Scientist: The target is a DUF192 domain-containing protein from a Verrucomicrobiota bacterium, possibly just one domain of it: MISVFRKDGLPLVHNVEWGSGSWRRARGLIGAASLSTDHGLVLVPCRAIHTWFMRFSLDIIFFSHEGRVVRMAARVKPFRMVWGGWLAWGVMEMQSGWFPWAHLKEGDQLIFKSKEGKSC

The starting binder is: DEFENLSEEEYDILEEIQKDFYDYLGENGLDVNTITKEQAFEVAKEMAKKVKTKERARLLVPFFAVLYQVLFGVDPRKMAKILRKEFGDKVLN

Every structure and binding effect we discuss is computed, not measured.

Could Phe72Tyr, in the binder's third helix, give it a tighter hold on the target?

Colleague: No, the predicted hold stays similar. Phe72 has no steady contact with the target, and tyrosine only grazes the target's Arg25, so the added hydroxyl seems to have little to do. The starting design remains the reference, our best so far.

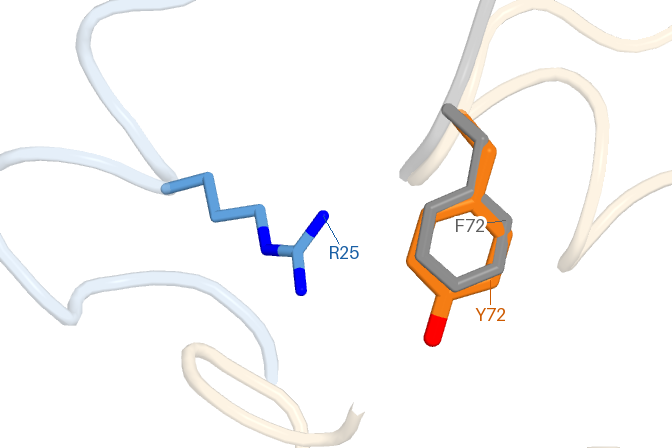
Phe72Tyr near the target's Arg25, with the old side chain in gray, the new one in orange and target residues in blue. Here and below, any dashes link polar atoms that lie close in one sampled model; the text counts only contacts that most of the models share.

Scientist: Does the Leu67Asn variant, in the same helix, bind less or more avidly than the reference?

Colleague: Much less avidly, the prediction says. Asparagine still touches the target's Phe53, as leucine does, but the binder's Gln18 and Phe63 stop packing against that residue, and its Tyr22 loses a hydrogen bond to the Phe53 backbone. A polar amide probably makes a poor lining for the pocket around this ring.

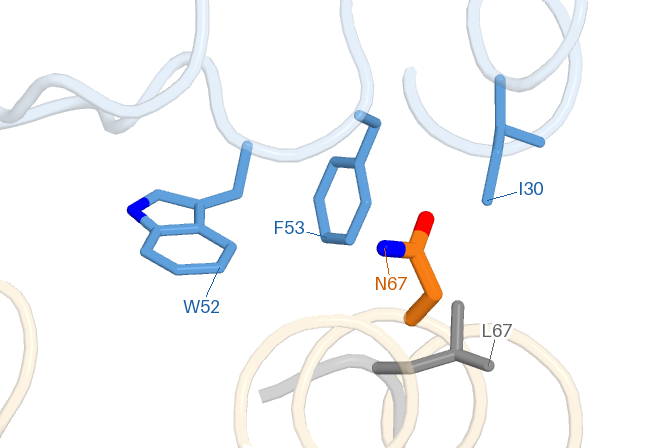
Leu67Asn with the target's Ile30, Trp52 and Phe53.

Scientist: Is Tyr22Leu, in the first helix, a favourable change for binding?

Colleague: No, it is predicted to be unfavourable. Both side chains lie against the target's Gly31 and Arg55, but only tyrosine hydrogen-bonds to the backbone of its Phe53. Leucine has no hydroxyl to offer, which likely explains the loss.

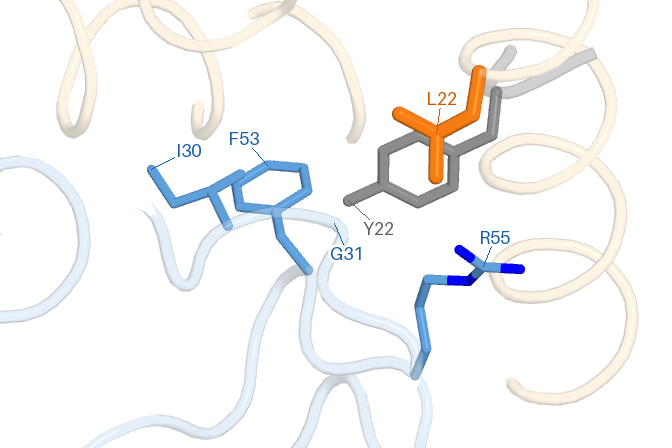
Tyr22Leu with the target's Ile30, Gly31, Phe53 and Arg55.

Scientist: Histidine has a ring and can form hydrogen bonds. Is the Tyr22His variant a stronger binder?

Colleague: No, it is modelled as weaker. Histidine keeps the contact with the target's Arg55 but loses those with Gly31 and the Phe53 backbone, perhaps because it is too short. The binder's Gln18 also loses its bond to that backbone, and new contacts elsewhere with the target's Pro78 and Arg27 don't compensate.

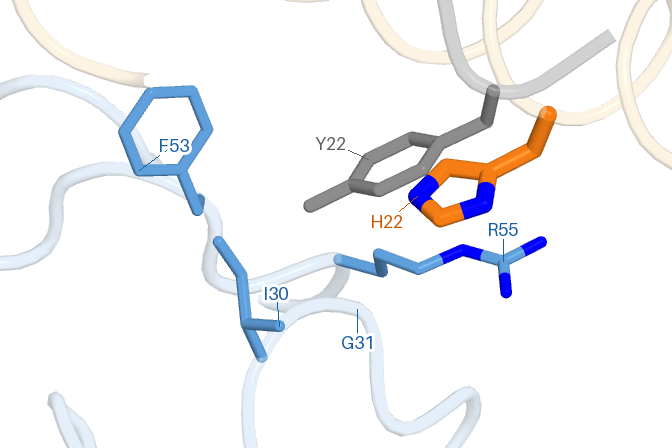
Tyr22His with the target's Ile30, Gly31, Phe53 and Arg55.

Scientist: With Gln18Ile, a turn earlier in that helix, does the binder still hold onto the target as well as before?

Colleague: No, it is expected to hold on far less well, and it has no reliably predicted placement on the target. Gln18 hydrogen-bonds to the backbone of the target's Phe53 and Met54 while resting against Phe53 and Phe79. Isoleucine could leave backbone groups there without a partner, though that is inferred from the old contacts alone.

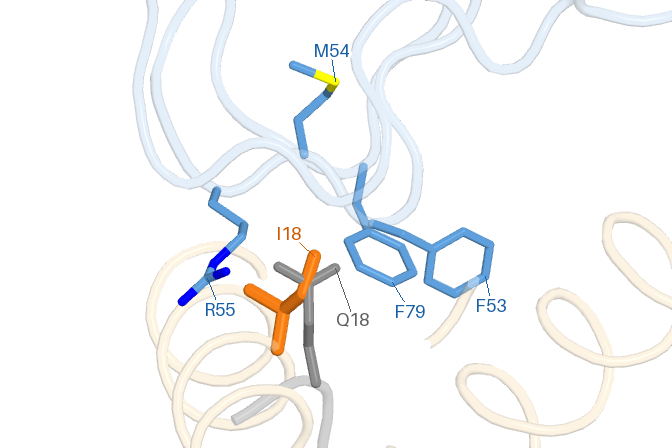
Gln18Ile with the target's Phe53, Met54, Arg55 and Phe79.

Scientist: Could Leu14Glu, also in the first helix, tighten the hold?

Colleague: No, the computed hold is much looser. Leu14 packs against the target's Phe79. Glutamate touches both Phe79 and Trp52, and the binder's Leu6 reaches Trp52 too, but touching more need not help. Placing a carboxylate among aromatic rings probably strips it of water without supplying a countercharge.

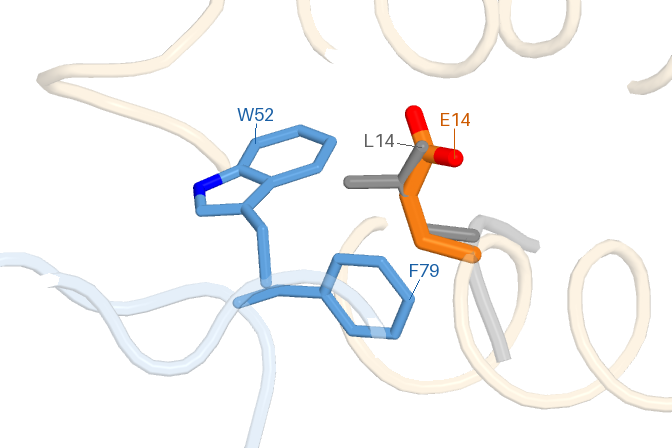
Leu14Glu with the target's Trp52 and Phe79.

Scientist: Does Val66Trp, in the third helix, make binding less or more avid?

Colleague: Less avid, by prediction. Valine sits against the target's Trp52 and Phe53, and tryptophan keeps both and adds His50. The contacts don't explain the decline, although such a large ring may crowd a spot that valine already fills.

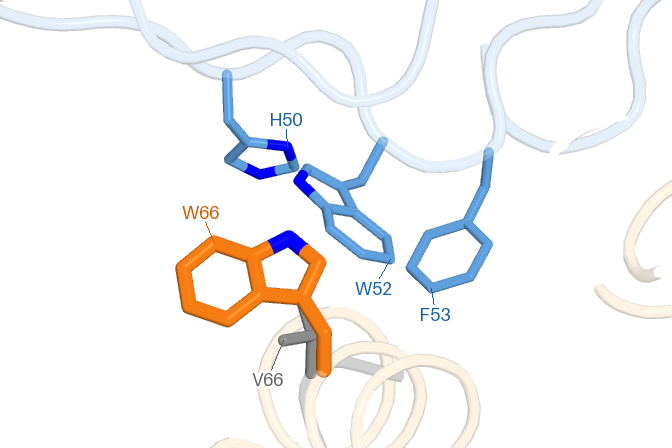
Val66Trp with the target's His50, Trp52 and Phe53.

Scientist: Would you call Val32Gln, in a binder loop, favourable?

Colleague: No, it is predicted to be strongly unfavourable. Valine makes a nonpolar contact with the target's Ile30. Glutamine still touches Ile30 and even hydrogen-bonds to its backbone, but the binder's Tyr22 loses its bond to the target's Phe53. The longer, polar side chain may shift how this part of the binder sits.

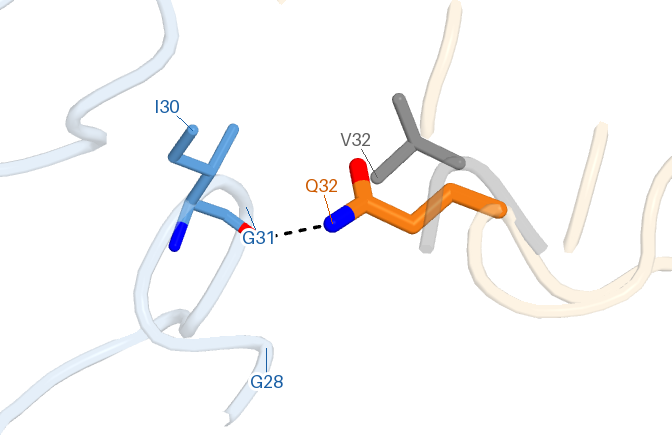
Val32Gln with the target's Gly28, Ile30 and Gly31.

Scientist: Leu67Ile exchanges the third-helix leucine for its isomer. Is that variant a stronger binder?

Colleague: No, it is predicted to be far weaker, and how it would sit on the target is uncertain. Leucine packs against the target's Phe53. Isoleucine is just as hydrophobic but branches closer to the backbone, so shape seems to matter here as well.

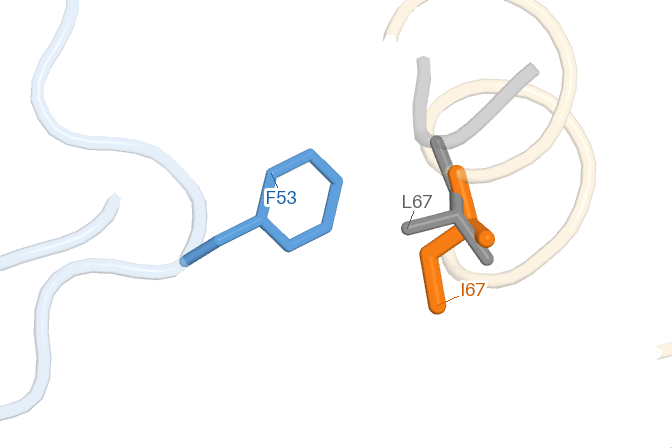
Leu67Ile with the target's Phe53.

Scientist: Does the Pro62Ile variant, also in the third helix, hold on as well as the reference?

Colleague: Yes, and even better in the prediction. Proline only brushes the target's Trp52, whereas isoleucine settles against it. Covering more of that large ring with a nonpolar side chain is the likely benefit, and removing proline might also steady the helix. This variant becomes the reference.

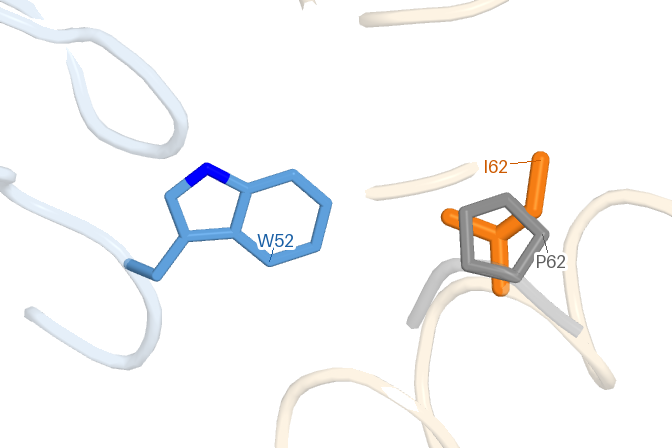
Pro62Ile with the target's Trp52.

Scientist: Could Tyr11Gln, in the first helix, give this new reference a tighter hold?

Colleague: No, a looser one is predicted. Tyrosine lies against the target's Phe79 and Arg80. Glutamine keeps both contacts and adds hydrogen bonds to Arg80 and the Phe79 backbone, while other binder residues newly reach the target's Trp52 and Pro78. A broad aromatic face may be worth more here than hydrogen bonds that compete with water.

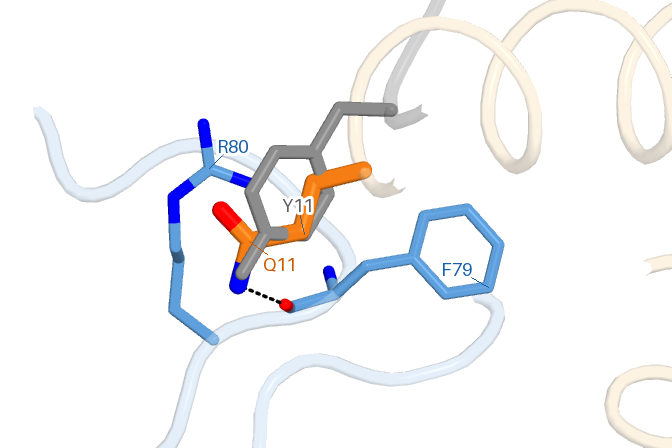
Tyr11Gln with the target's Phe79 and Arg80.

Scientist: Going back to binder position 62, does the Ile62Val variant bind less or more avidly?

Colleague: About equally avidly, as modelled. Valine packs against the target's Trp52 as isoleucine does, so the smaller branched side chain appears sufficient. The binder's Asn33, Ile35 and Leu71 gain backbone hydrogen bonds to the target's Arg25, with no clear benefit. The reference keeps Ile62.

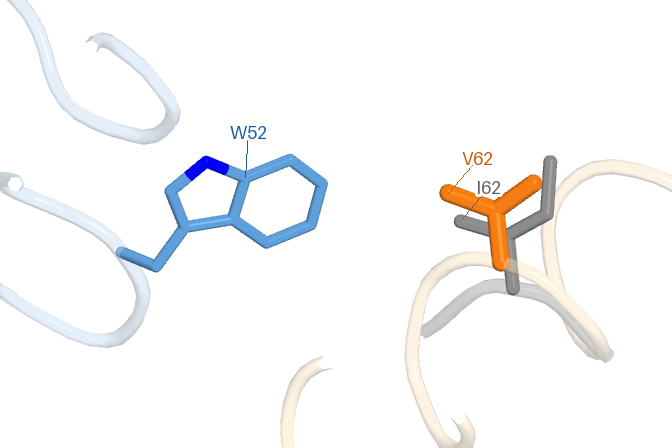
Ile62Val with the target's Trp52.

Scientist: Is Phe63Tyr, at the next position, a favourable change?

Colleague: No, it is computed to be very unfavourable. Either ring touches the target's Phe53 and Phe79, so the contacts give no explanation. Possibly the hydroxyl ends up in a snug, nonpolar space with no room or partner for it.

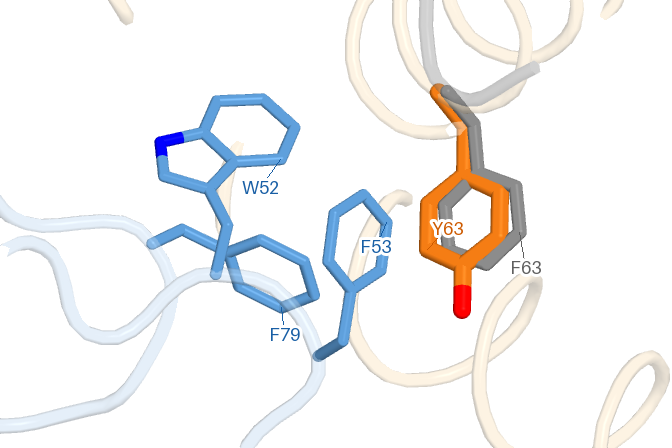
Phe63Tyr with the target's Trp52, Phe53 and Phe79.

Scientist: Gln18Asn shortens the first-helix amide by a carbon. Is that variant a stronger binder?

Colleague: Yes, it is predicted to be stronger. Asparagine keeps the packing against the target's Phe53 and Phe79 and the hydrogen bond to the Met54 backbone, though not the one to Phe53. The binder's Leu71 also comes to rest against the target's Arg27. The shorter amide may let the surfaces fit more comfortably. The reference now carries Gln18Asn/Pro62Ile.

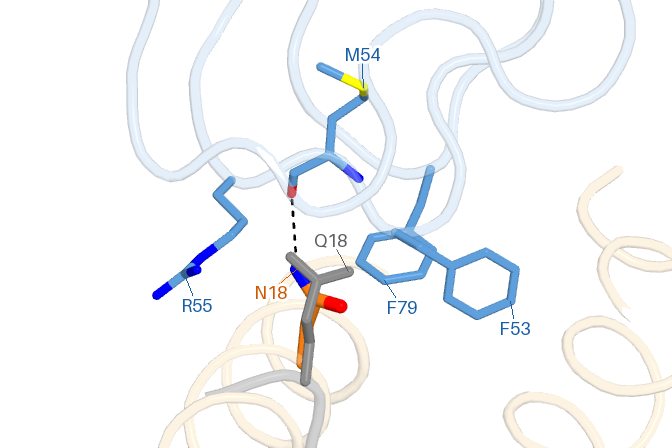
Gln18Asn with the target's Phe53, Met54, Arg55 and Phe79.

Scientist: With Glu8Gly, earlier in that helix, does the binder still hold on as well?

Colleague: Yes, about as well, according to the prediction. Glutamate makes only glancing contact with the target's Arg80, and glycine has no lasting contact at all. Despite their opposite charges, the glutamate and arginine seem to contribute little as a pair. Glu8 stays.

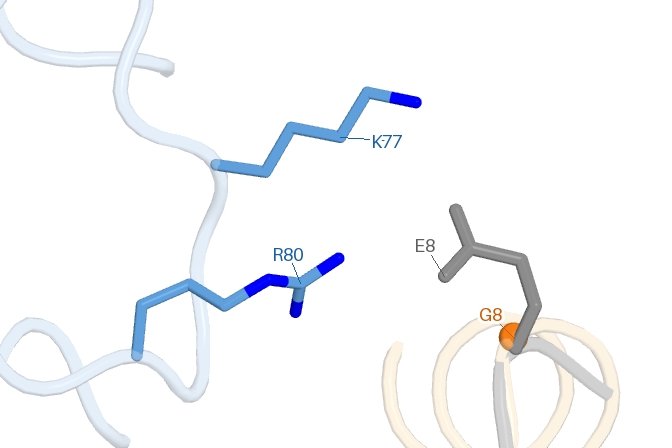
Glu8Gly with the target's Lys77 and Arg80.

Scientist: Could Glu15Met, in the same helix, tighten the hold?

Colleague: Yes, the predicted hold is tighter. Glutamate lies against the target's Phe79, and methionine covers both Phe79 and Pro78. A flexible, uncharged side chain plausibly suits those nonpolar rings better than a carboxylate does. This replacement joins the reference.

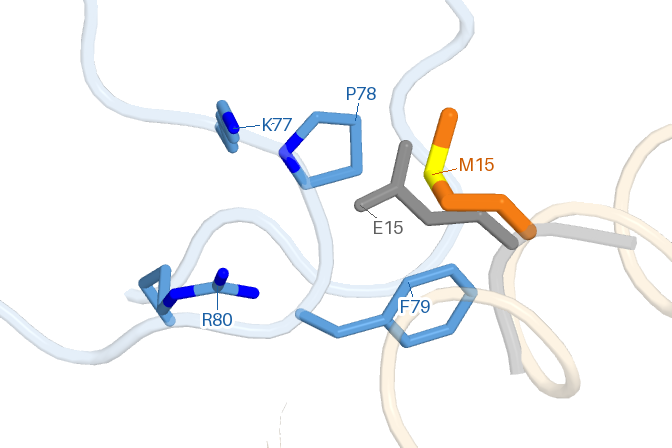
Glu15Met with the target's Lys77, Pro78, Phe79 and Arg80.

Scientist: Does the Asn33Trp variant, in the binder loop, bind less or more avidly?

Colleague: Far less avidly, as computed. In the reference, Asn33 touches the target's Trp23 and hydrogen-bonds to Arg27 and the Ile30 backbone. Tryptophan leans on Arg27 and Ile30 and keeps the backbone bond, but loses the Arg27 bond and the Trp23 contact. The binder's Val32 also parts from the target's Ile30, and its Leu71 from Arg27, suggesting that the bulky ring disrupts the whole patch.

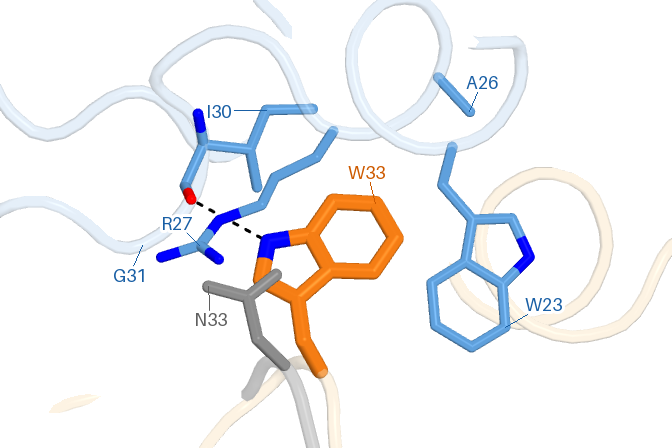
Asn33Trp with the target's Trp23, Ala26, Arg27, Ile30 and Gly31.

Scientist: With asparagine now at binder position 18, is Asn18Ile favourable?

Colleague: No, it is predicted to be highly unfavourable, again without a trustworthy bound arrangement. Asparagine fits against the target's Phe53 and Phe79 and bonds to the Met54 backbone. Isoleucine fares badly in place of either amide, which suggests a need for that hydrogen bond, though its branched shape may also be a problem.

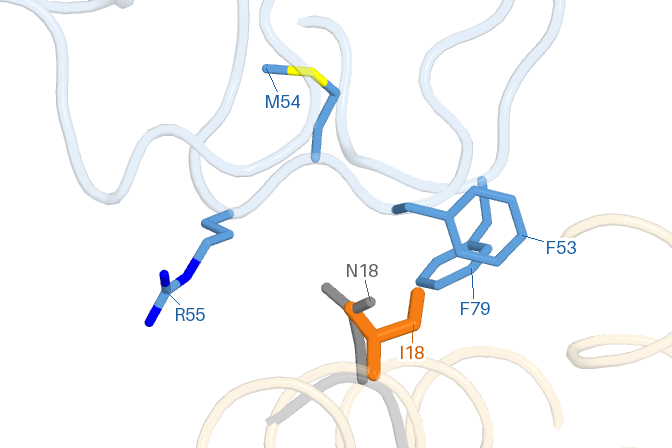
Asn18Ile, laid onto the earlier design's pose, with the target's Phe53, Met54, Arg55 and Phe79.

Scientist: Is the Leu67Ala variant, in the third helix, a stronger binder?

Colleague: No, it is expected to be much weaker. Alanine still touches the target's Phe53, but the binder's Val66 no longer does, and new contacts with the target's Lys77, Pro78 and Arg27 don't make up for it. Alanine probably underfills the pocket. Taken with asparagine and isoleucine, this points to leucine's size, shape and nonpolar character all mattering.

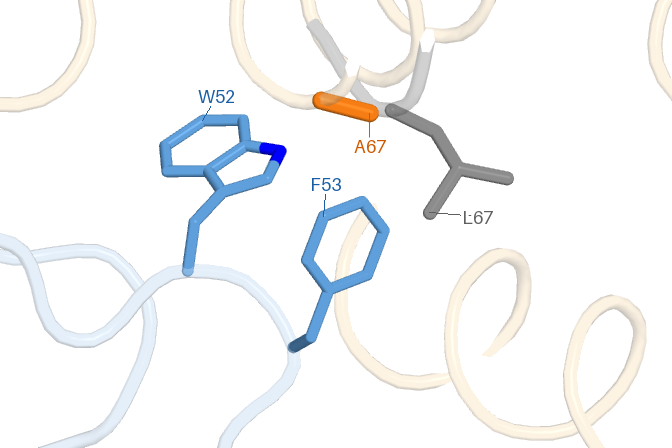
Leu67Ala with the target's Trp52 and Phe53.

Scientist: Which design comes out best overall?

Colleague: The one carrying Glu15Met/Gln18Asn/Pro62Ile. It is predicted to bind far better than the starting design, and its interface is modelled with confidence. Its sequence is: DEFENLSEEEYDILMEINKDFYDYLGENGLDVNTITKEQAFEVAKEMAKKVKTKERARLLVIFFAVLYQVLFGVDPRKMAKILRKEFGDKVLN

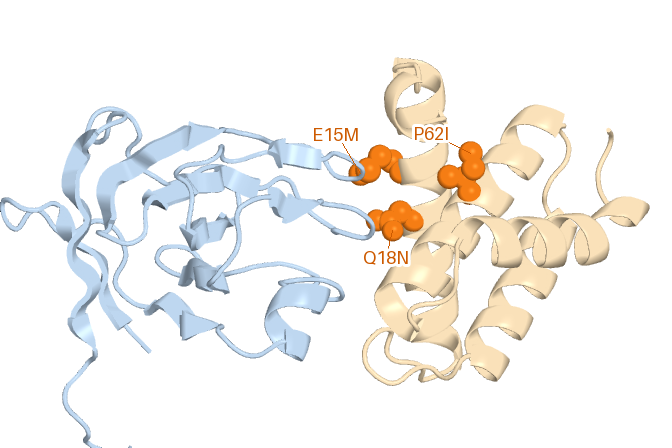
The whole final complex, with the target in pale blue, the binder in pale orange and the side chains that differ from the start as orange spheres.

Scientist: So what does this target want from a binder?

Colleague: The predictions favour closely fitted nonpolar side chains around the target's Trp52, Phe53 and Phe79. In the binder's third helix, that means isoleucine or valine at 62, phenylalanine at 63, valine at 66 and leucine at 67. In its first helix, Tyr11, Leu14 and Met15 cover the target's Phe79, with Met15 extending to Pro78 and Tyr11 to Arg80.

They also favour a few well-placed polar groups. An amide at binder position 18, preferably asparagine, bonds to the target's Met54 backbone, and the binder's Tyr22 reaches the backbone of Phe53 and Gly31. In the binder loop, Val32 rests on the target's Ile30, while Asn33 bonds to Arg27 and the Ile30 backbone. Peripheral binder positions 8 and 72 tolerate the replacements tried.

The predictions argue against a charge at binder position 14, added polarity at 11, 32, 63 or 67, tryptophan at 33 or 66, isoleucine at 18, leucine or histidine at 22, and a smaller or differently branched side chain at 67. Several variants gain contacts yet are predicted to bind worse, so aim for side chains whose shape and polarity match the target surface beneath them.